# A helical minibinder on the strand surface of a Wzt C-terminal domain

The surface covered by the binder was a set of strands with a loop at its edge, offering small and nonpolar side chains interspersed with charged ones. It belonged to a Wzt C-terminal domain-containing protein from a marine sediment metagenome, of which the sequence shown may be a single domain. The 65-residue minibinder met this surface with two helices and the loop joining them. All structures and outcomes here came from computation, and none from an assay.

Target: MQVELESPFISFAVGASVPIGTSGLVHVWGRNDMVTTQRMGIGWTVTDPDGVIVEEYGTWEGWPYTPPGDDHEFVGARFDINKVGAYMIAIELRMNEPDPIVVDSYVGLLCQVTEEYAGAIIKKELEYDSVRGDIPVL

Starting binder: QKEKVYTEEDIEKIAQRLKKRFGMTFSRRFLKAILEMAQEAKEAKEEEEKKKRRNRYGRRRRRRR

Computed backbone of the complex, before any changes:
Amino acid sequence: MQVELESPFISFAVGASVPIGTSGLVHVWGRNDMVTTQRMGIGWTVTDPDGVIVEEYGTWEGWPYTPPGDDHEFVGARFDINKVGAYMIAIELRMNEPDPIVVDSYVGLLCQVTEEYAGAIIKKELEYDSVRGDIPVL
Amino acid sequence: QKEKVYTEEDIEKIAQRLKKRFGMTFSRRFLKAILEMAQEAKEAKEEEEKKKRRNRYGRRRRRRR
Repeated sequence: MQVELESPFISFAVGASVPIGTSGLVHVWGRNDMVTTQRMGIGWTVTDPDGVIVEEYGTWEGWPYTPPGDDHEFVGARFDINKVGAYMIAIELRMNEPDPIVVDSYVGLLCQVTEEYAGAIIKKELEYDSVRGDIPVL
Repeated sequence: QKEKVYTEEDIEKIAQRLKKRFGMTFSRRFLKAILEMAQEAKEAKEEEEKKKRRNRYGRRRRRRR
């Protein structure tokens, strides 16, 4: 899942800090873990720091559908990133369109909007003196 | 534990709006998450406003040495 900013054009990982004053565009990839081709469906809502829904999206993919092991990219509509604070997202990935079955979901931080500076921790690792070398910090 | 500030009617209203807009039904869990995100955002805003009123020295930056 990524957020695309309009200007400058920058893609961010989910949960990153972003500067105020641009528009956002959500991209979500849903993977088909079934052994048969599936029609992927999705829905999401984006909530701004005031609790206002600023973007809603819902669709089922068009033909041809998603083969086993592949993913489908869903792209929403642009929304304004015009408030400092946390933008949150709720996502529901679905299959079996006539009688939908939720196959995965996410509820959490989309991005943290700041006034001046933005940054993200993209790797955590503990180095220690041993014959085994570095280990990841999770 | 904190009480929810939304009702079954609130859930139904969101469900009906999304159904009308997208022709889709959504799980009860998803609908609750929307309302909970809105509630949490409002609570966070109120807490931030209280901090600003009590902290009259403006913004602080952490020092590292």

Every mutation was made in the binder. Each mutant was built from and compared with the template, meaning the best design up to that point, which at first was the starting binder.

1. The first mutant combined R to N at position 17, R to N at position 21 and R to L at position 29. R17 and R21, on the first helix, both formed salt bridges with target E56, while R29, on the second, grazed target S105. The mutant was predicted to grip the target far less firmly than the template. It could not be placed with confidence, so its contacts were unknown. Asparagine is short and neutral, and losing the charge pairing with E56 was a plausible cause.

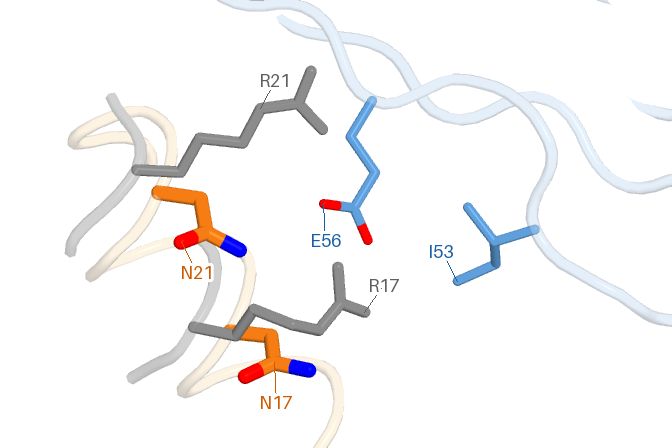
R to N at positions 17 and 21 near target I53 and E56, with old side chains in gray, new ones in orange and target residues in blue. The close-ups each come from a single predicted structure, whose polar contacts are dashed; some don't hold up in repeat predictions, and the text doesn't count them.

2. M to P at position 24 was paired with F to W at position 30. M24, in the connecting loop, lay against target G58, T59 and W60, and F30, on the second helix, covered target G43, W44, A90, I91 and E92. Predicted affinity fell steeply, and no reliable binding geometry emerged. Proline may have distorted the loop, or tryptophan may have fitted poorly where phenylalanine had rested.

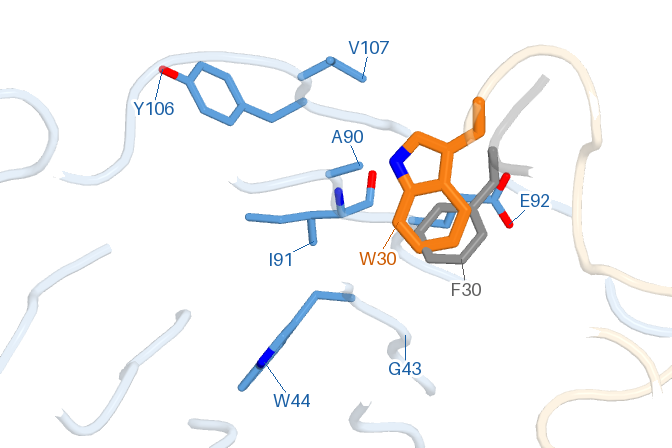
F to W at position 30, with target G43, W44, A90, I91, E92 and their neighbours.

3. This mutant carried R to A at position 17, R to Y at position 21 and F to P at position 30, replacing both partners of target E56 and the ring over target G43 and A90. Together the mutations severely impaired predicted binding and left the binder's placement uncertain. Proline lacks the backbone hydrogen that a helix needs, so the second helix may have suffered along with the charge pairing and aromatic packing.

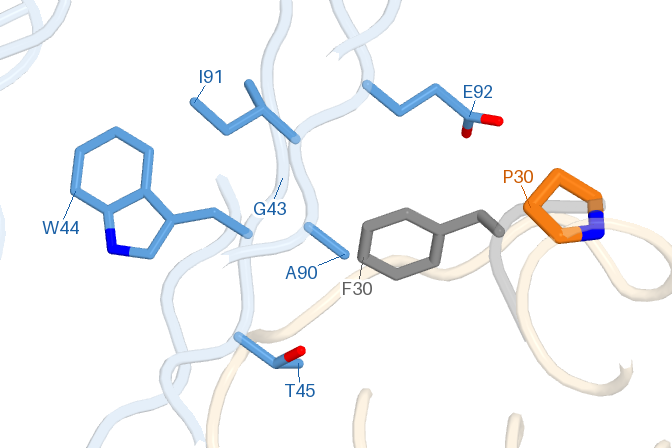
F to P at position 30, laid onto the template's pose beside target G43, W44, T45, A90, I91 and E92.

4. The mutations were F to H at position 22, M to L at position 37 and R to V at position 61. F22 rested on target E56, Y57 and G58, M37 reached target T47, M88, I89, A90 and V107, and R61 had no lasting contact. The modelled interaction became much weaker, with no dependable structure of the complex. A more polar ring at 22 or a branched chain at 37 could have spoiled the fit, but their effects were not separable.

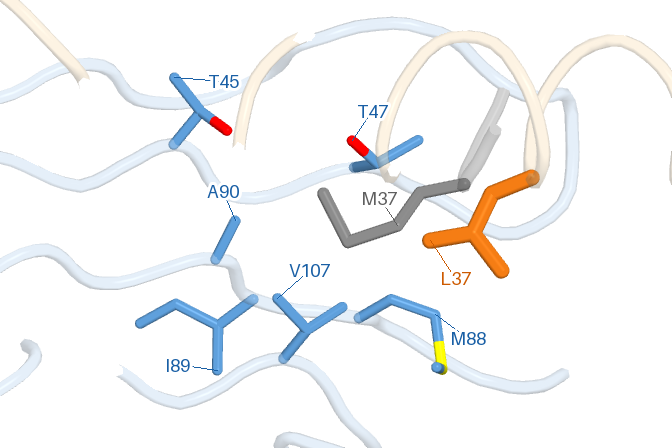
M to L at position 37, superimposed on the template's pose with target T45, T47, M88, I89, A90 and V107.

5. F to Y at position 30 came with A to I at position 41. F30 sat on the strands around target G43 and A90, and A41 brushed the target loop from D48 to G51. The pair lowered predicted affinity far below baseline, and the binding mode was unresolved. Both mutations added bulk, and tyrosine also added a hydroxyl that is costly to bury without a partner; either site may have been unable to accept the change.

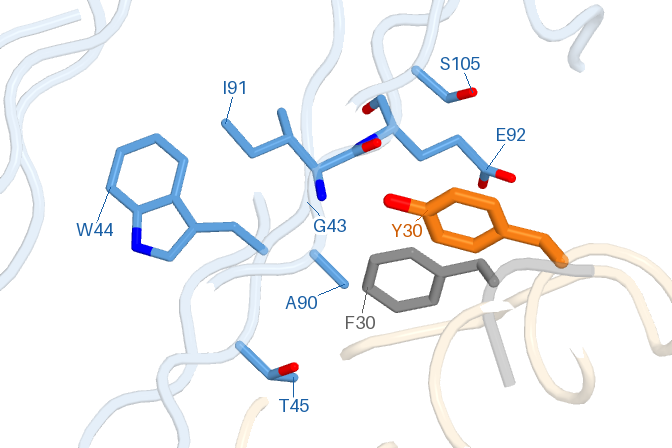
F to Y at position 30, overlaid on the template's pose among target residues including G43, W44, A90 and E92.

6. R to Y at position 21 was joined by T to W at position 25. R21 paired with target E56, and the loop residue T25 made a backbone hydrogen bond to target R94. The resulting binder was expected to hold the target far less firmly, and its position could not be trusted. Tyrosine could not supply the salt bridge. A backbone bond can survive a change of side chain, although tryptophan might have shifted the loop that presented it.

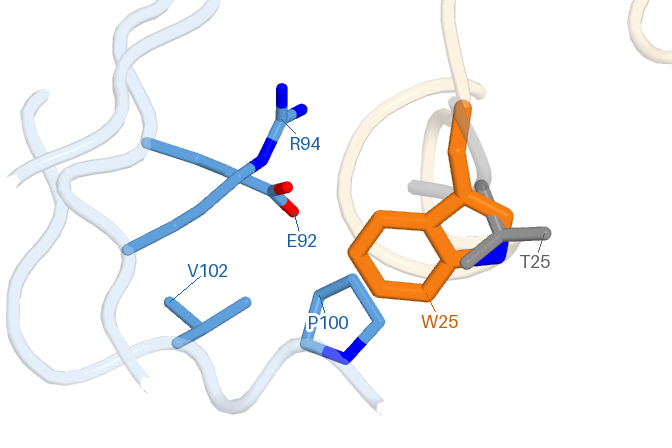
T to W at position 25, near target E92, R94, P100 and V102.

7. The next mutant had R to K at position 17 and F to E at position 26. R17 was bridged to target E56, and F26, in the loop, lay on target G43 and R94. Computed affinity dropped sharply, and no credible complex was obtained. Since lysine kept the positive charge, suspicion fell more on the glutamate, which removed a nonpolar ring and may have brought like charge near target E92.

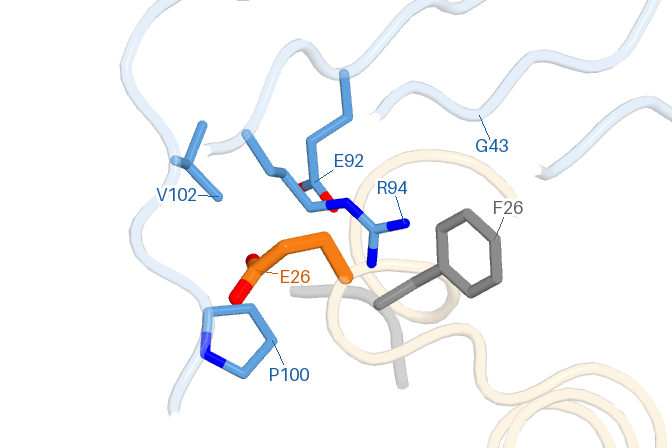
F to E at position 26, set onto the template's pose with target G43, E92, R94, P100 and V102.

8. R to A at position 17 and F to W at position 22 altered a salt bridge partner of target E56 and the ring lying along target E56 to G58. Introduced together, they greatly impaired predicted binding, leaving the contacts undetermined. The missing charge, the larger ring or both could have been responsible.

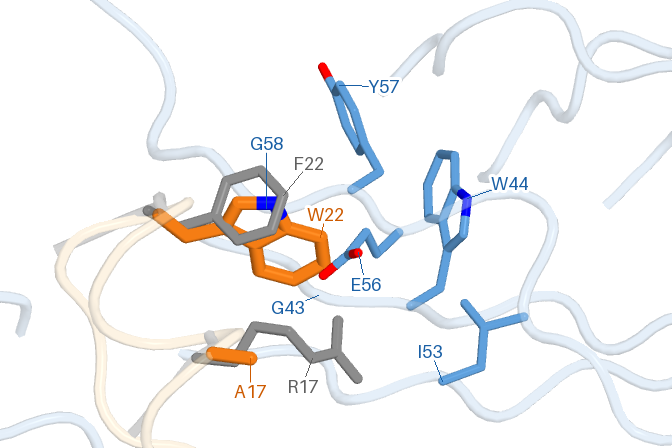
F to W at position 22 and R to A at position 17, with target residues including E56, Y57 and G58.

9. I to T at position 34 and M to I at position 37 both lay on the second helix. I34 touched target T45 and I53, and M37 spanned target T47, M88 to A90 and V107. The predicted interaction became stronger, and this mutant became the template. T34 kept the packing and added a hydrogen bond to target T45, whereas I37 retained T47, M88 and V107 but lost I89 and A90. Threonine's branched shape and hydroxyl plausibly suited a neighbour that was itself a threonine, though neither mutation was tested alone.

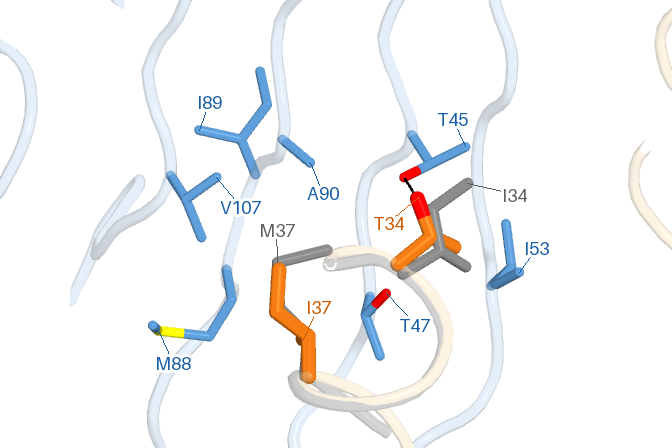
M to I at position 37 and I to T at position 34, with target residues including T45, T47, I53 and M88.

10. L to W at position 18 was combined with A to G at position 41. L18, on the first helix, leaned on target E56, and A41 skimmed the target's D48 to G51 loop. The mutations lowered predicted affinity, and the template was kept. W18 spread over target W44, T45, E56 and Y57 and hydrogen-bonded to E56, G41 stayed lightly against the loop, and binder F26 gained packing on target I42 and R94. These added contacts did not explain the decline.

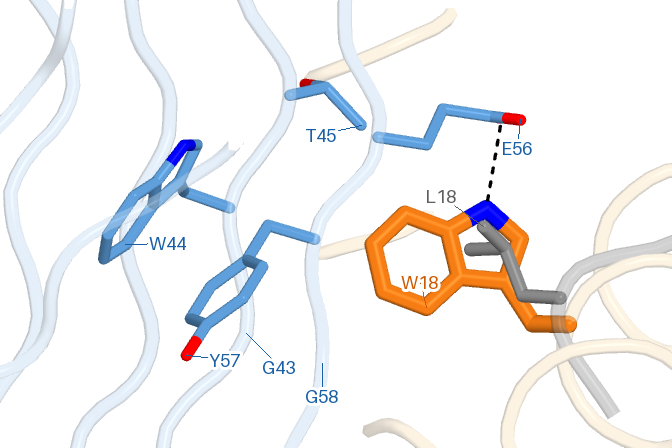
L to W at position 18, beside target G43, W44, T45, E56, Y57 and G58.

11. This mutant had I to M at position 37, A to V at position 38 and A to G at position 41. I37 contacted target T47, M88 and V107, A38 sat on target G51, and A41 lightly met the same target loop. The binder was predicted to grip more firmly and became the new template, keeping T34. M37 regained target I89 and A90, V38 reached target I53 as well as G51, and G41 still only grazed the loop. Binder A33 gained packing on target V107, while binder K45 lost its salt bridge to target D50. Fuller nonpolar coverage was a likely reason, with the credit undivided among the mutations.

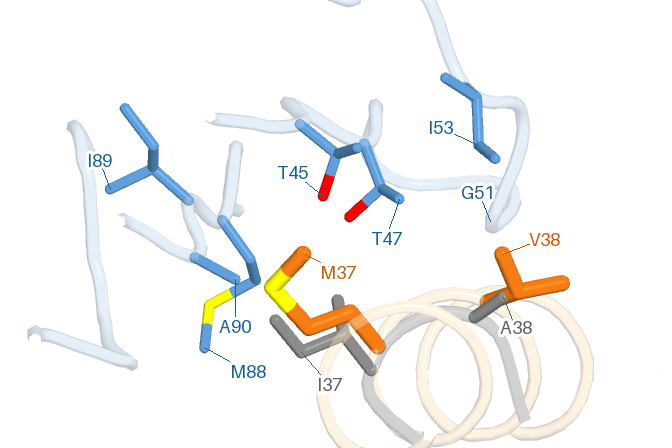
I to M at position 37 and A to V at position 38, with target residues including T47, G51, I53, I89 and A90.

12. E to A at position 40 accompanied R to N at position 64. E40 made only glancing contact with target M88, and R64, near the binder's end, had no stable contact. Predicted affinity stayed about where it was, and the template was retained. Neither new residue engaged the target, and binder V38 slipped off target G51. Both mutated side chains appeared to contribute little.

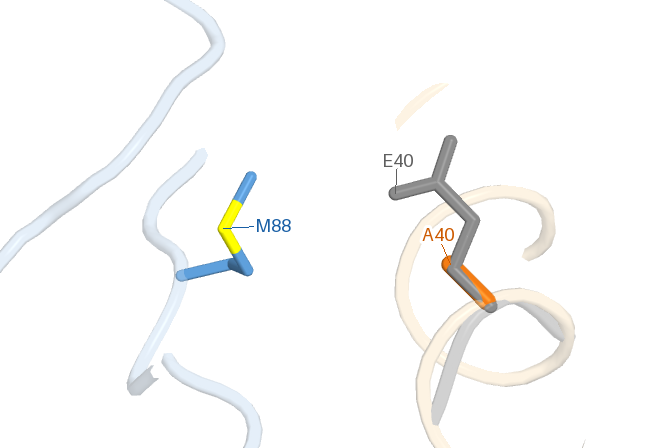
E to A at position 40, next to target M88.

13. I to L at position 14 was made with L to W at position 18. I14 just reached target I53, and L18 lay against target E56. The pair impaired predicted binding and was not carried forward. L14 brushed E56, and W18 covered target W44, E56 and Y57. Binder M37 gained target T45, but F30 lost it, and V38 lost target G51. Both mutants containing W18 had now done worse, suggesting that the large ring disturbed the binder's seating, although it was never isolated.

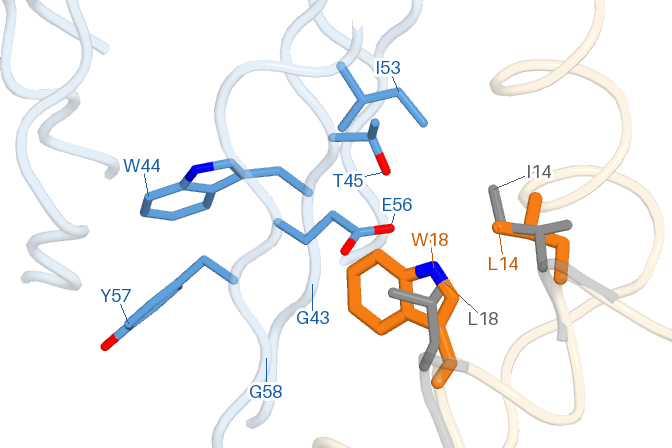
L to W at position 18 and I to L at position 14, with target residues including W44, I53, E56 and Y57.

14. Q to A at position 16 and R to K at position 59 changed residues on the first and second helices that had no persistent contact with the target. The modelled interaction was neither appreciably stronger nor weaker, so the template stood. The replacements also stayed clear of the target, which probably explained their tolerance.

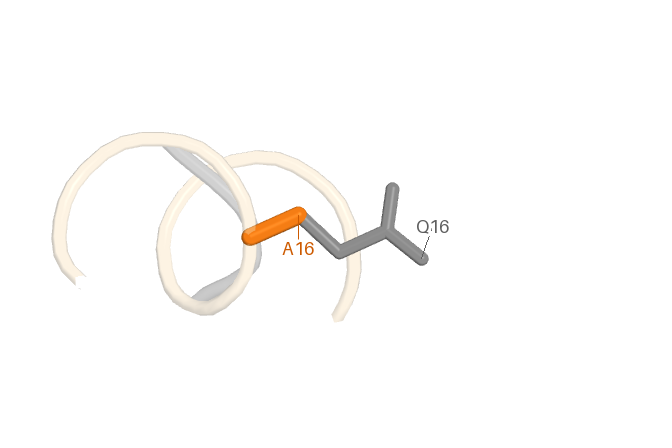
Q to A at position 16, with no target residue close enough to be drawn.

15. The mutations were L to A at position 18, F to D at position 26 and F to H at position 30. L18 touched target E56, F26 touched target G43, and F30 covered target G43 to T45 and A90 to E92. They lowered predicted affinity drastically, and the binder could no longer be reliably positioned. Trading large nonpolar side chains for smaller or polar ones probably stripped away much of the central packing.

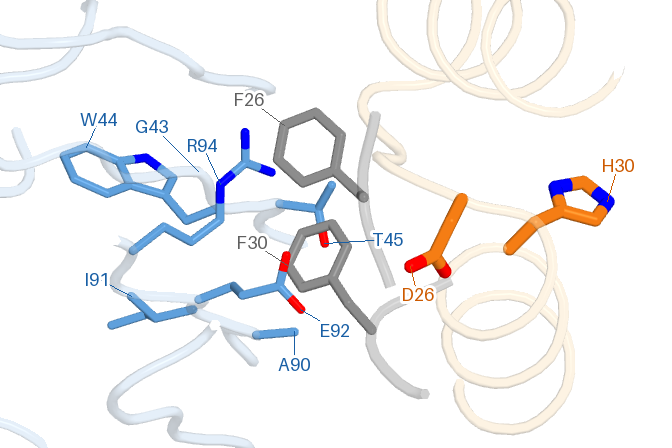
F to H at position 30 and F to D at position 26, placed on the template's pose with target residues including G43, A90, E92 and R94.

16. R to Y at position 17 was paired with G to N at position 41. R17 formed a salt bridge with target E56, and G41 lay lightly against target P49 to G51. The mutant was predicted to grip less firmly and was set aside. Y17 hardly reached E56, while N41 packed on target P49 and hydrogen-bonded to the backbone of target D48 and A86. Binder K42 also met target G51, and binder K45 recovered its salt bridge to target D50. These gains at the edge may have been worth less than the lost pairing with E56.

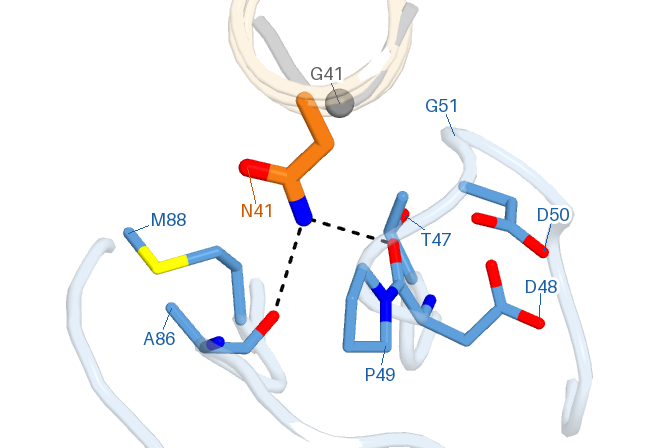
G to N at position 41, with target residues including D48, P49, G51 and A86.

17. R to K at position 17 came with K to D at position 45. R17 paired with target E56, and K45, on the second helix, rested against target D50. Predicted affinity fell, and the template was unchanged. K17 preserved the salt bridge, whereas D45 remained against D50 and put negative charge beside it. Repulsion was the likelier cause, although lysine may also have been a poorer partner than arginine at 17.

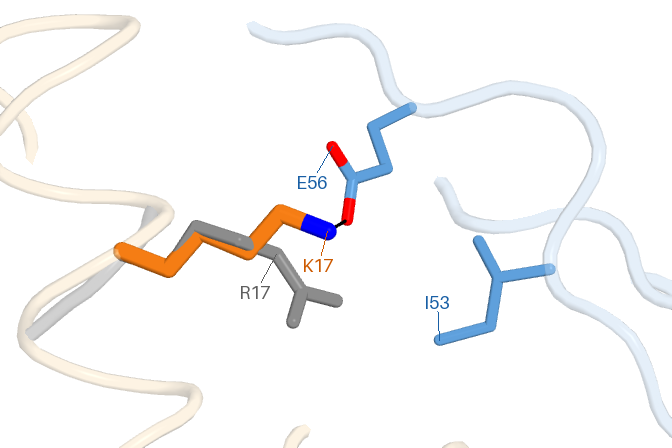
R to K at position 17, near target I53 and E56.

The best design overall was mutant 11. It differed from the start by I to T at position 34, A to V at position 38 and A to G at position 41, with methionine restored at 37. It was predicted to bind far better than the starting binder, through a confidently modelled interface.

Final binder: QKEKVYTEEDIEKIAQRLKKRFGMTFSRRFLKATLEMVQEGKEAKEEEEKKKRRNRYGRRRRRRR

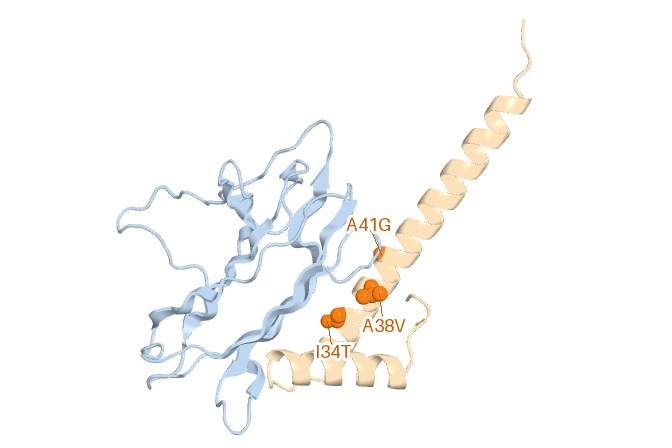
The whole final complex, with the target in pale blue, the binder in pale orange and side chains that differ from the start as orange spheres.

The predictions favored a nonpolar centre flanked by polar anchors, though mutations always came in groups and individual preferences remained inferences. At the centre, binder F30 covered target G43 to T45 and A90 to E92, supported by F22, M24 and F26. Glycine and alanine leave room for a flat ring to approach a strand, and every mutant that replaced F30 did far worse. On one flank, binder R17 and R21 supplied positive charge to target E56, with leucine favored at 18. The binder's loop hydrogen-bonded to target R94 through T25 and to target E92 through S27.

Along the binder's second helix, the favored combination was a small residue at 33 against target V107, threonine at 34 bonded to target T45, flexible methionine at 37 across target T47 and M88 to A90, valine at 38 on target G51 and I53, and glycine at 41. Binder positions 16, 40, 59 and 64 tolerated the changes tried. The predictions argued against removing positive charge near target E56, putting acid at binder positions 26 or 45, introducing proline at 24 or 30, and adding bulk at 18 or 41, even where it made more contacts.